# Side-chain replacements in a minibinder against a nucleotidyltransferase domain protein

The target was a polymerase beta nucleotidyltransferase domain-containing protein from the PVC group.

Target sequence: MLVSGMERGSLLKTMRSALEAVYGRRLRGVLLYGSEAHGESRTDSDIDVLVLLDRVADIGDEISRCLEALYPVALKVGRRISAKPVDAQQYESLNCPLYQQVHREGVAG

Starting minibinder: MSRREEEIERAEIEALYRIDHRIFILFQLLEGFEEEGPGGMDPEQAKKLLKAFKRNLRKFDRDIEELEELIRER

This is the structural model for those sequences.
């Protein structure tokens, strides 16, 4: 039996599938960043994810929806998933240090 | 331990995980306030974060009620 700890590519596919079920065509991308993107994650570290959406009008609703959609994935891998919903056009502008970091070092699903 | 006792214990563990996840959602909503730049958060986005926070508090209460019912069934 395999121990928990899903491969990064399989993790990205699983997260994208869960988010597509909720967002449909609004989902523009799923970007893994931070220690998990570098393969340097530690046992209790969160999995850091940007969730690119067509439009983010209600940030509270989108934070709640992302985290609820990803809960079954978090259970499966045994780690918390810290998801940040982001307007895709605003992400592409790269006007924020976080977006610039993710663009340099992130891994797309 | 009987099959029914194992089923109740498993359901209790699942309810505890759901409560833990609800707390994580509440925490992530609070962090939304902290990630604003100079001048603070836009008032309309702040209202939406507070609305989501209150909604999740109501869900948290329901998650607690589920655990209470399971404890009564022991």
């Amino acid at each position: 039996m395999l121990v928990s700890g899903m491969e990064r590519g399989s993790l990205l596919k699983t997260m994208r599938s869960a988010l597509e079920a909720v967002y449909g065509r609004r989902l523009r991308g799923v970007l893994l960043y931070g220690s998990e993107a570098h393969g340097e994650s530690r046992t209790d570290s969160d999995i850091d994810v940007l969730v690119l959406l067509d439009r983010v009008a209600d940030i509270g609703d989108e934070i709640s929806r992302c985290l609820e959609a990803l809960y079954p994935v978090a259970l499966k891998v045994g780690r918390r998933i810290s998801a940040k919903p982001v307007d895709a056009q605003q992400y592409e502008s790269l006007n924020c240090p976080l977006y610039q970091q993710v663009h340099r070092e992130g891994v797309a699903g | 331990m009987s099959r029914r006792e194992e089923e109740i214990e498993r359901a209790e563990i699942e309810a505890l995980y759901r409560i833990d996840h609800r707390i994580f959602i509440l925490f992530q909503l609070l962090e939304g306030f902290e990630e604003e730049g100079p001048g603070g958060m836009d008032p309309e986005q702040a209202k939406k974060l507070l609305k989501a926070f209150k909604r999740n508090l109501r869900k948290f209460d329901r998650d607690i009620e589920e655990l209470e019912e399971l404890i009564r069934e022991r």

All structures and changes in binding described here were predicted by a computational model, not measured.

## Contacts along both binder helices

The starting design served as the first template, the best design so far on which each candidate was built. In Y17F/A52S, the original Y17 on helix 1 had rested against target L75 and made a backbone hydrogen bond to target Y71, while A52 on helix 2 had covered target G60. Predicted affinity was essentially unchanged. S52 added a hydrogen bond to the backbone of target D61, but F17 only grazed its partners and binder L49 left target I59, so gains and losses may have cancelled.

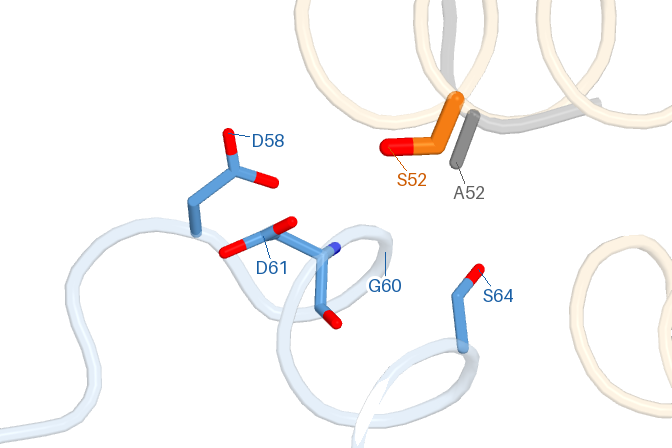
A52S near target G60 and D61, with the old side chain gray, the new one orange and target residues blue. Each close-up shows one of several predicted models, with close polar atoms joined by dashes; the discussion ignores those that don't recur across predictions.

E14H/Y17E/L49N replaced E14, at the fringe of target Y71, along with the residues lying against target L75 and I59. It was predicted to weaken binding. H14 stayed peripheral, E17 kept the backbone hydrogen bond but lost target L75, and N49 hardly reached target I59. Polar side chains probably made poor covers for these hydrophobic residues.

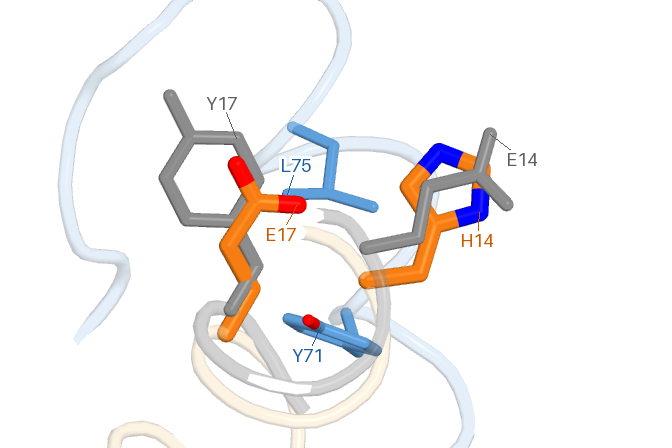
Y17E and E14H beside target Y71 and L75.

## The middle of helix 1 and its surroundings

I25V/L29R altered two aliphatic residues: I25 had leaned on target L67, and L29 on target G60 and I63. Predicted affinity fell sharply. The binder could not be placed reliably, leaving the new contacts unknown. Valine may have been too short, or arginine too large and charged for a nonpolar spot.

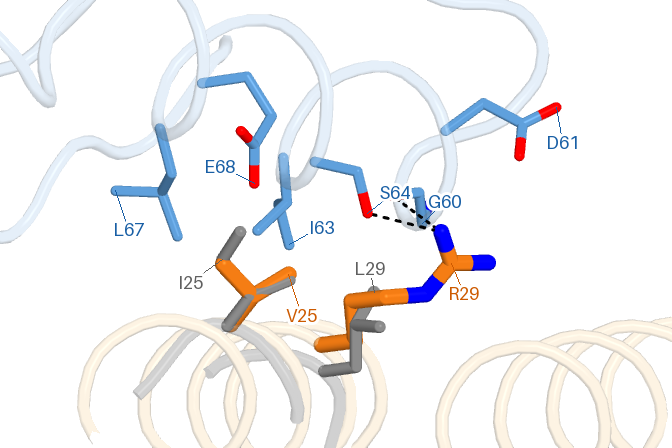
L29R and I25V with target G60, I63 and L67.

F24Y/K48R/K59R combined conservative replacements. F24 had lain across target R80, I81 and S82. On helix 2, K48 had touched target D58 and hydrogen-bonded to the backbone of target A57, and K59 had formed a salt bridge with target E68. The set was predicted to destabilize the complex, and its geometry was uncertain. Even an added hydroxyl or a bulkier charged group might have fitted poorly.

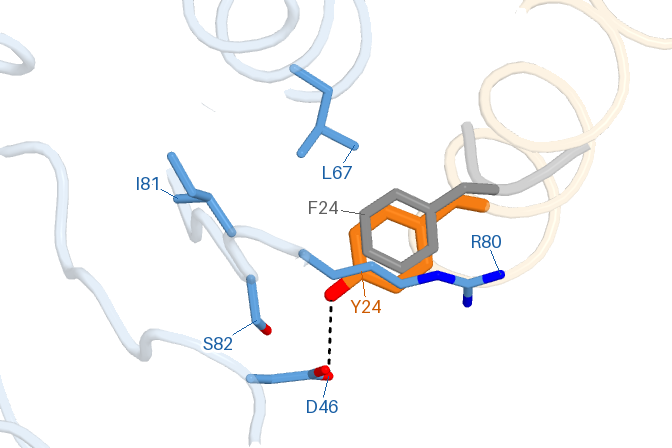
F24Y beside target R80, I81 and S82.

E14D/H21Q shortened the peripheral E14 and replaced H21, which had nestled against target L67 and Y71 while hydrogen-bonding to the former's backbone. Binding was predicted to weaken. No dependable structure emerged, but glutamine, although able to form hydrogen bonds, lacks a flat ring that may matter here.

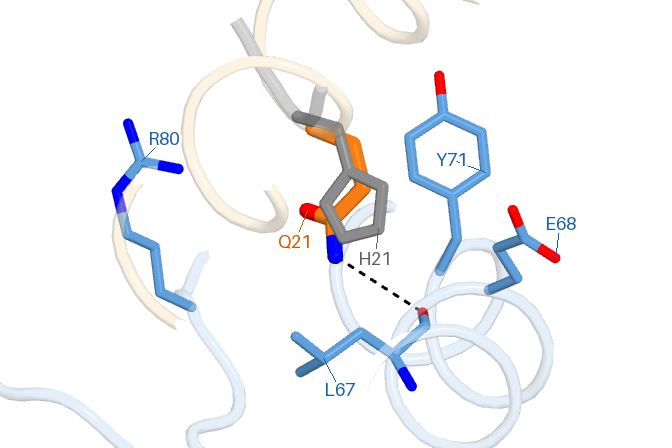
H21Q near target L67 and Y71.

H21Y/L29Y put tyrosines in place of that histidine and of the leucine facing target G60 and I63. A large drop in predicted affinity followed, with no clear binding arrangement. A glycine such as target G60 lets a partner helix approach closely, so a bulky ring at binder position 29 may have lacked room, although either replacement could have been responsible.

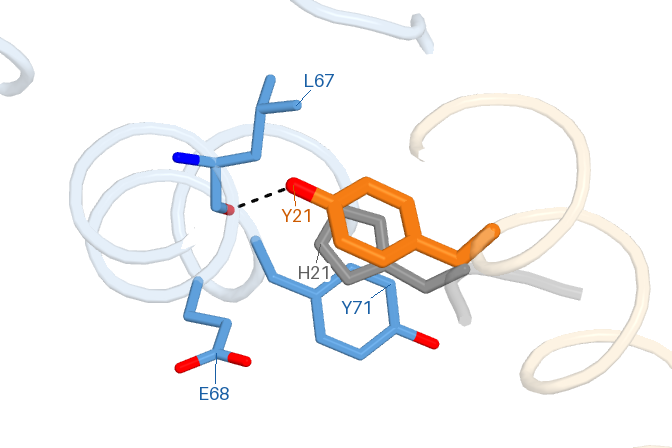
H21Y with target L67, E68 and Y71.

H21Q/F24M/K48R changed the ring beside target Y71, the ring over target R80 to S82, and the lysine near target A57. The combination was predicted to destabilize the complex severely. Its contacts could not be trusted, but removing two neighboring rings plausibly stripped much of the packing surface from helix 1.

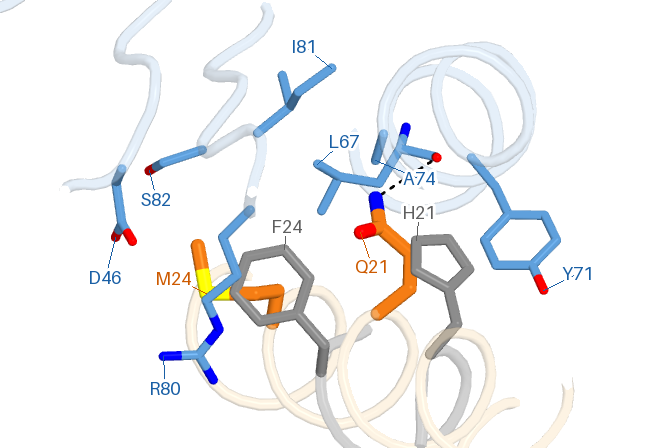
F24M and H21Q among target L67, Y71, R80 and S82.

R22W/K48R paired the same lysine replacement with a change at R22, a salt-bridge partner of target E68. Predicted affinity fell steeply, and the binder's position was left in doubt. Tryptophan cannot supply that charge pairing, which offers one explanation, but its effect could not be separated from that of K48R.

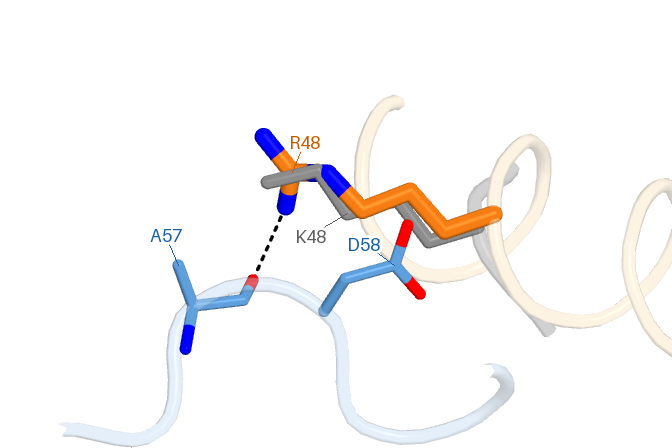
K48R beside target A57 and D58.

E14L/H21W/R22S changed the helix 1 residues facing target Y71, L67 and E68. It was predicted to weaken binding, and the binder settled in a different orientation. L14 now met target S64 and L67, W21 lay against target I59, I63 and K84 and hydrogen-bonded to the backbone of target P85, and S22 had no lasting partner. The larger ring or the missing salt bridge may have disfavored the original arrangement.

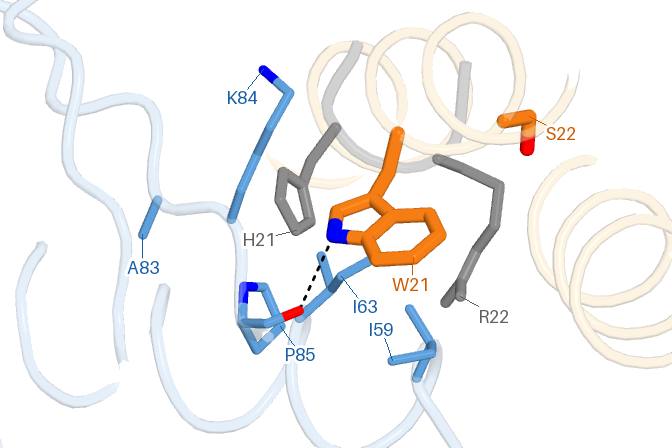
H21W and R22S with target I59, I63, K84 and P85, the old binder laid onto the new pose.

## Helix 2 and the region around target S82

Q45E/A52G/R55K lay entirely on helix 2, where Q45 had hydrogen-bonded to the backbone of target A57, A52 had touched target G60, and R55 had paired with target D61. Predicted affinity held about level. K55 preserved the salt bridge, while E45 and G52 made only glancing contact and binder Y17 slipped off target L75. The original contacts of Q45 and A52 thus seemed dispensable.

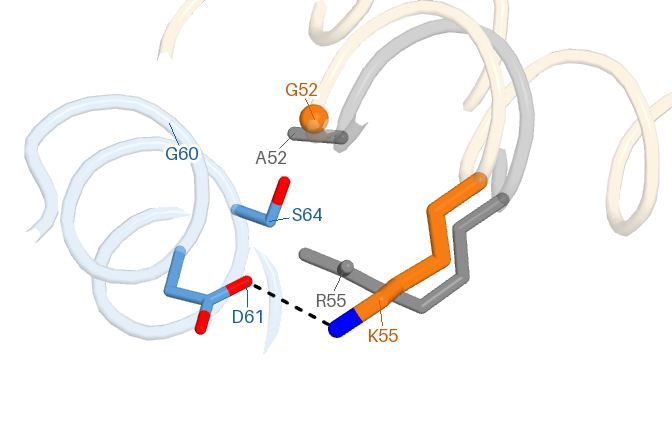
A52G and R55K opposite target G60, D61 and S64.

R18K/I25R/Q28W returned to helix 1. R18 had made a backbone hydrogen bond to target Y71, I25 and Q28 had both pressed on target L67, and Q28 had hydrogen-bonded to target S82. The complex was predicted to be far less stable, and no credible placement was found. A charge against the target leucine, or tryptophan's bulk beside it, could have disrupted the center of the interface.

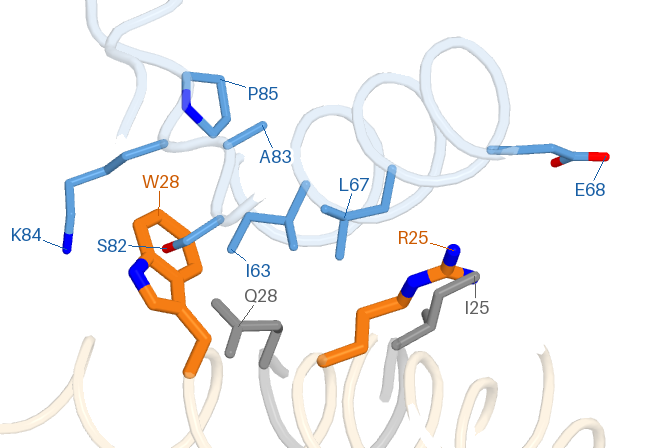
Q28W and I25R near target I63, L67 and S82.

Q28K/R55K introduced lysines at the glutamine spanning target L67 and S82 and at the arginine paired with target D61. Predicted affinity rose, and this candidate became the template. K28 kept both of the glutamine's contacts, whereas K55 had no steady partner, so the contacts alone did not explain the gain. Lysine may suit position 28 because its hydrocarbon stem can lie on leucine while its amine reaches serine, but neither replacement was tried alone.

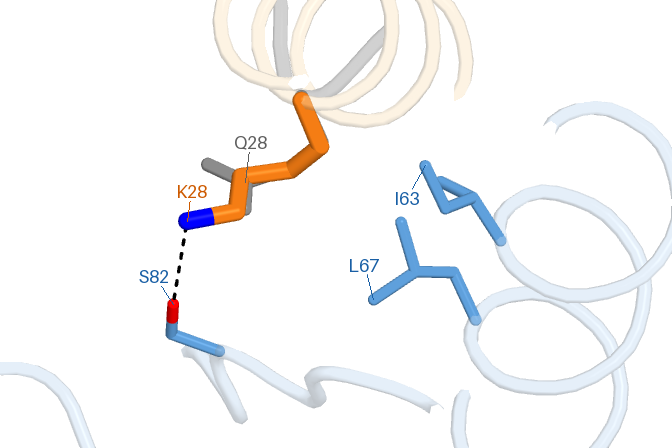
Q28K with target I63, L67 and S82.

K28E/E35D/N56Q reversed the charge beside target L67 and S82, shortened the loop residue paired with target K84, and lengthened the helix 2 residue hydrogen-bonded to target S64. These replacements were predicted to destabilize the complex. E28 and D35 retained their partners, while Q56 switched to target E68. Losing the bond to target S64, or placing a negative charge at binder position 28, may have been the cost.

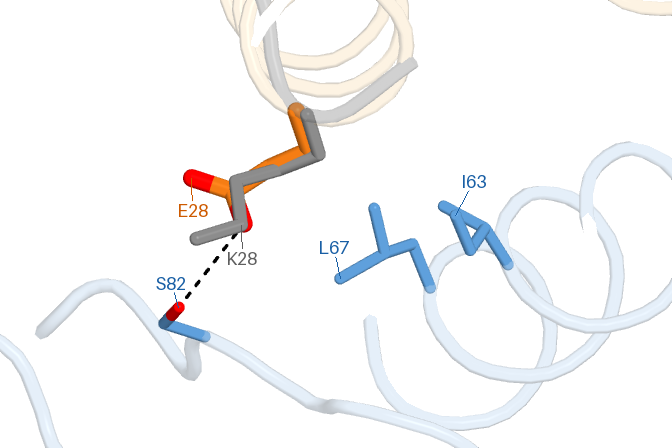
K28E beside target I63, L67 and S82.

## The flanks, from target Y71 to I59

D20S/H21Y replaced the aspartate paired with target R80 and the histidine against target L67 and Y71. The model predicted no appreciable change in binding. S20 gave up the salt bridge, and Y21 reproduced the histidine's contacts. Binder Y17 and R18 lost their backbone bonds to target Y71, while binder Q45 engaged target A57 and I59. Tyrosine therefore appeared acceptable at position 21, casting suspicion on L29Y in the earlier pair.

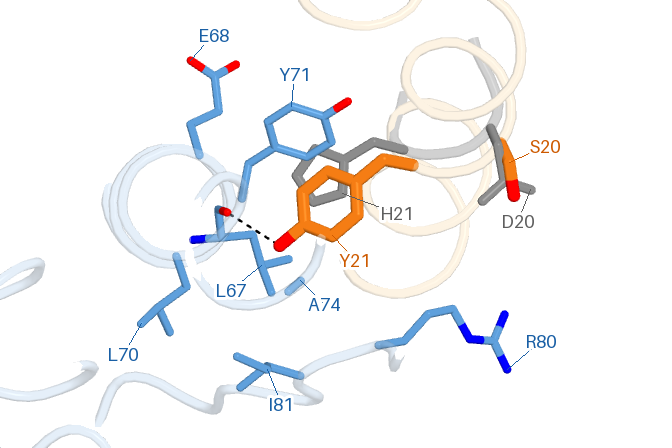
H21Y and D20S near target L67, Y71 and R80.

L29I/A52S/R74L changed the leucine on target G60 and I63, the alanine on target G60, and the terminal arginine, which had no regular target contact. Predicted stability of the complex stayed about the same. I29 held only target I63, and S52 hydrogen-bonded to target D58 and D61. Binder K55 also paired with target D61, while binder Y17 lost target L75. Extra polar bonds may have brought little because they compete with water.

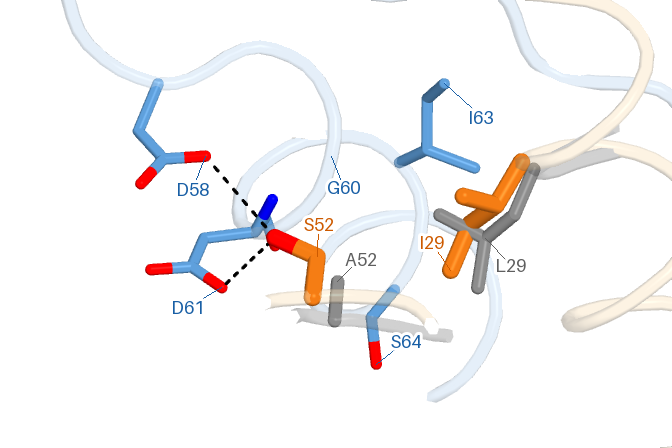
A52S and L29I with target D58, G60, D61 and I63.

Y17F/L29I/K54E removed the hydroxyl from the ring on target L75, reshaped the side chain on target G60 and I63, and reversed a helix 2 charge that had no steady target partner. It was predicted to strengthen binding and was carried forward as the template. F17 kept the tyrosine's contacts, I29 rested on target I63 alone, and E54 remained unengaged, so no new contact accounted for the gain. Y17F and L29I had each appeared in neutral candidates; their combination or an indirect electrostatic effect of K54E may have mattered.

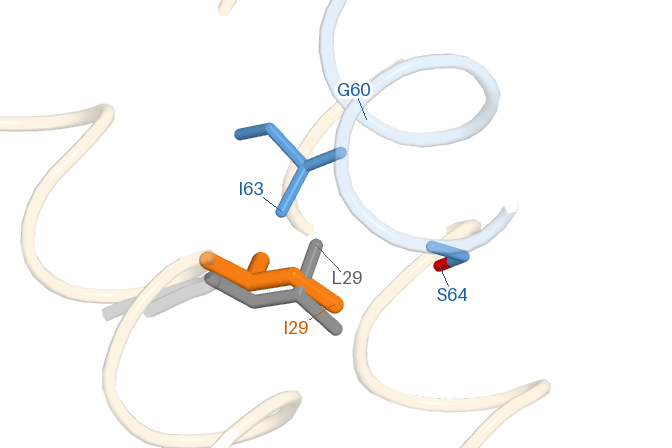
L29I beside target G60, I63 and S64.

K28E/K48R/L49A replaced the lysine at target L67 and S82, the lysine at target A57 and D58, and the leucine on target I59. Predicted affinity fell. E28 lost the hydrogen bond to target S82, R48 traded its bond to target A57 for a salt bridge with target D58, and A49 no longer reached the target. The new ion pair and some added packing elsewhere apparently could not offset those losses.

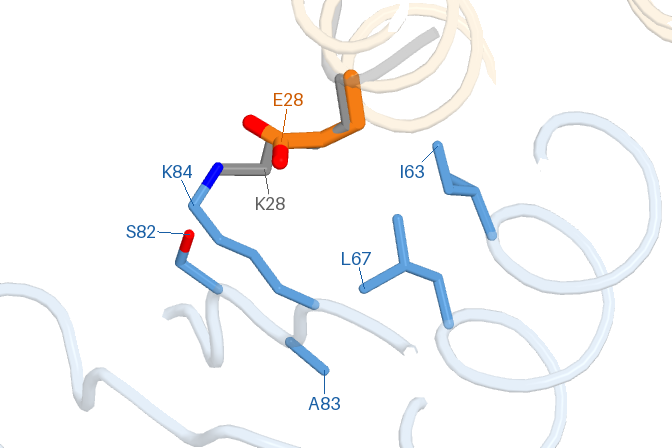
K28E near target L67, S82 and K84.

## The surface between target L67 and R80

H21Y/F24M/A52S changed the histidine against target L67 and Y71, the phenylalanine over target R80 to S82, and the alanine at target G60. Predicted binding was comparable to the template's. Y21 extended its reach to target A74 and R80, M24 kept the phenylalanine's partners, and S52 bonded to the backbone of target D61. Added packing may have been balanced by lost hydrogen bonds, from binder F17 and R18 to target Y71 and from binder K48 to target A57.

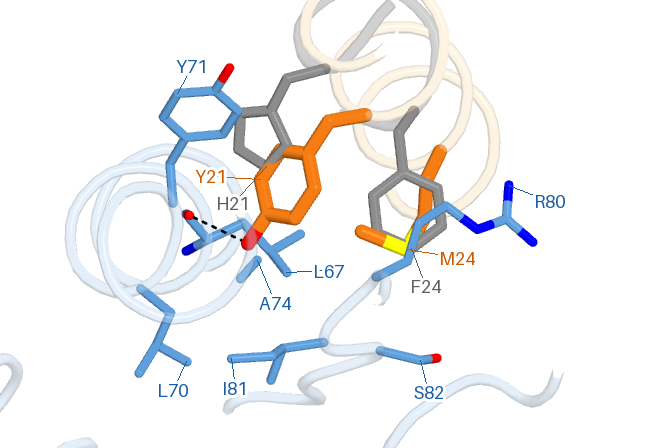
H21Y and F24M among target L67, Y71, A74 and R80.

H21Y/F24M replaced the same two rings, at target Y71 and R80, while leaving binder A52 alone. Predicted affinity neither rose nor fell noticeably. Y21 and M24 made the same contacts as in the preceding candidate, and binder F17 gained packing on target Y71, A74 and G78, but the backbone bonds to target Y71 again disappeared. The comparison suggested that A52S had contributed little.

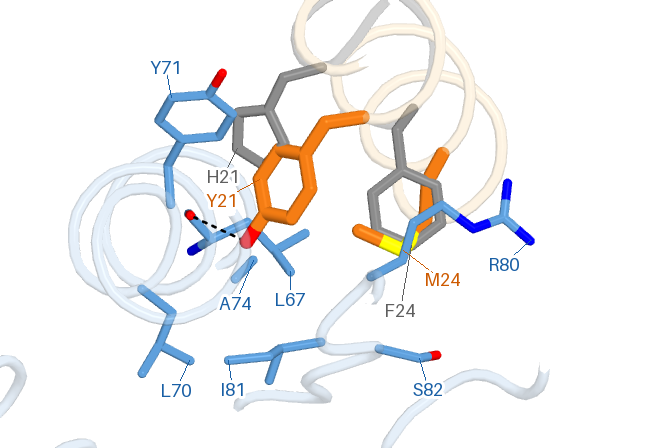
H21Y and F24M with target Y71, R80, I81 and S82.

## What the target wants from a binder

The best design overall was Y17F/Q28K/L29I/K54E/R55K, with a predicted affinity far above that of the starting design and a confidently modelled interface.

Its sequence: MSRREEEIERAEIEALFRIDHRIFILFKILEGFEEEGPGGMDPEQAKKLLKAFEKNLRKFDRDIEELEELIRER

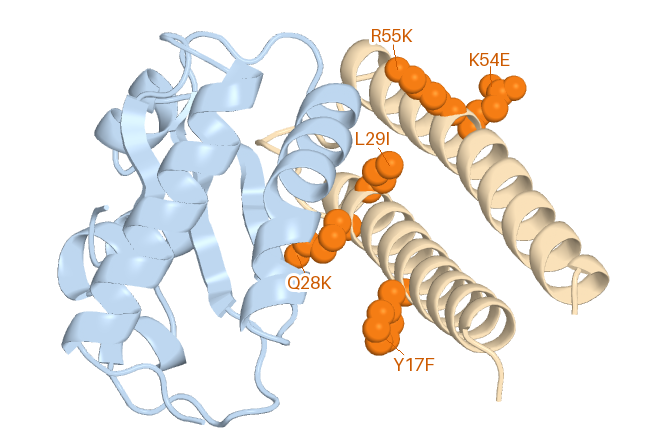
The whole final complex, with the target pale blue, the binder pale orange and side chains that differ from the start as orange spheres.

The predictions favored a largely nonpolar face on binder helix 1: F17 on target L75, histidine or tyrosine at position 21 against target L67 and Y71, I25 on target L67, and isoleucine or leucine at position 29 on target I63. Phenylalanine at position 24 covered target R80 to S82, with methionine tolerated alongside binder Y21. Lysine at position 28 spanned target L67 and S82, and on helix 2 the best design kept L49 on target I59 and a small residue at position 52 over target G60.

Around this core, binder R22 and K59 paired with target E68, binder E35 with target K84, and binder D20, seemingly less essential, with target R80. Binder K48 and N56 hydrogen-bonded to target A57 and S64, respectively.

The predictions disfavored candidates with arginine or tyrosine at binder position 29, valine or arginine at 25, glutamate or tryptophan at 28, glutamine or tryptophan at 21, or a replacement of R22, K48 or L49. Because replacements always came in groups, these remain cautions about combinations. Extra hydrogen bonds at the rim did not reliably raise predicted affinity, and both gains came from candidates that left the central packing largely intact.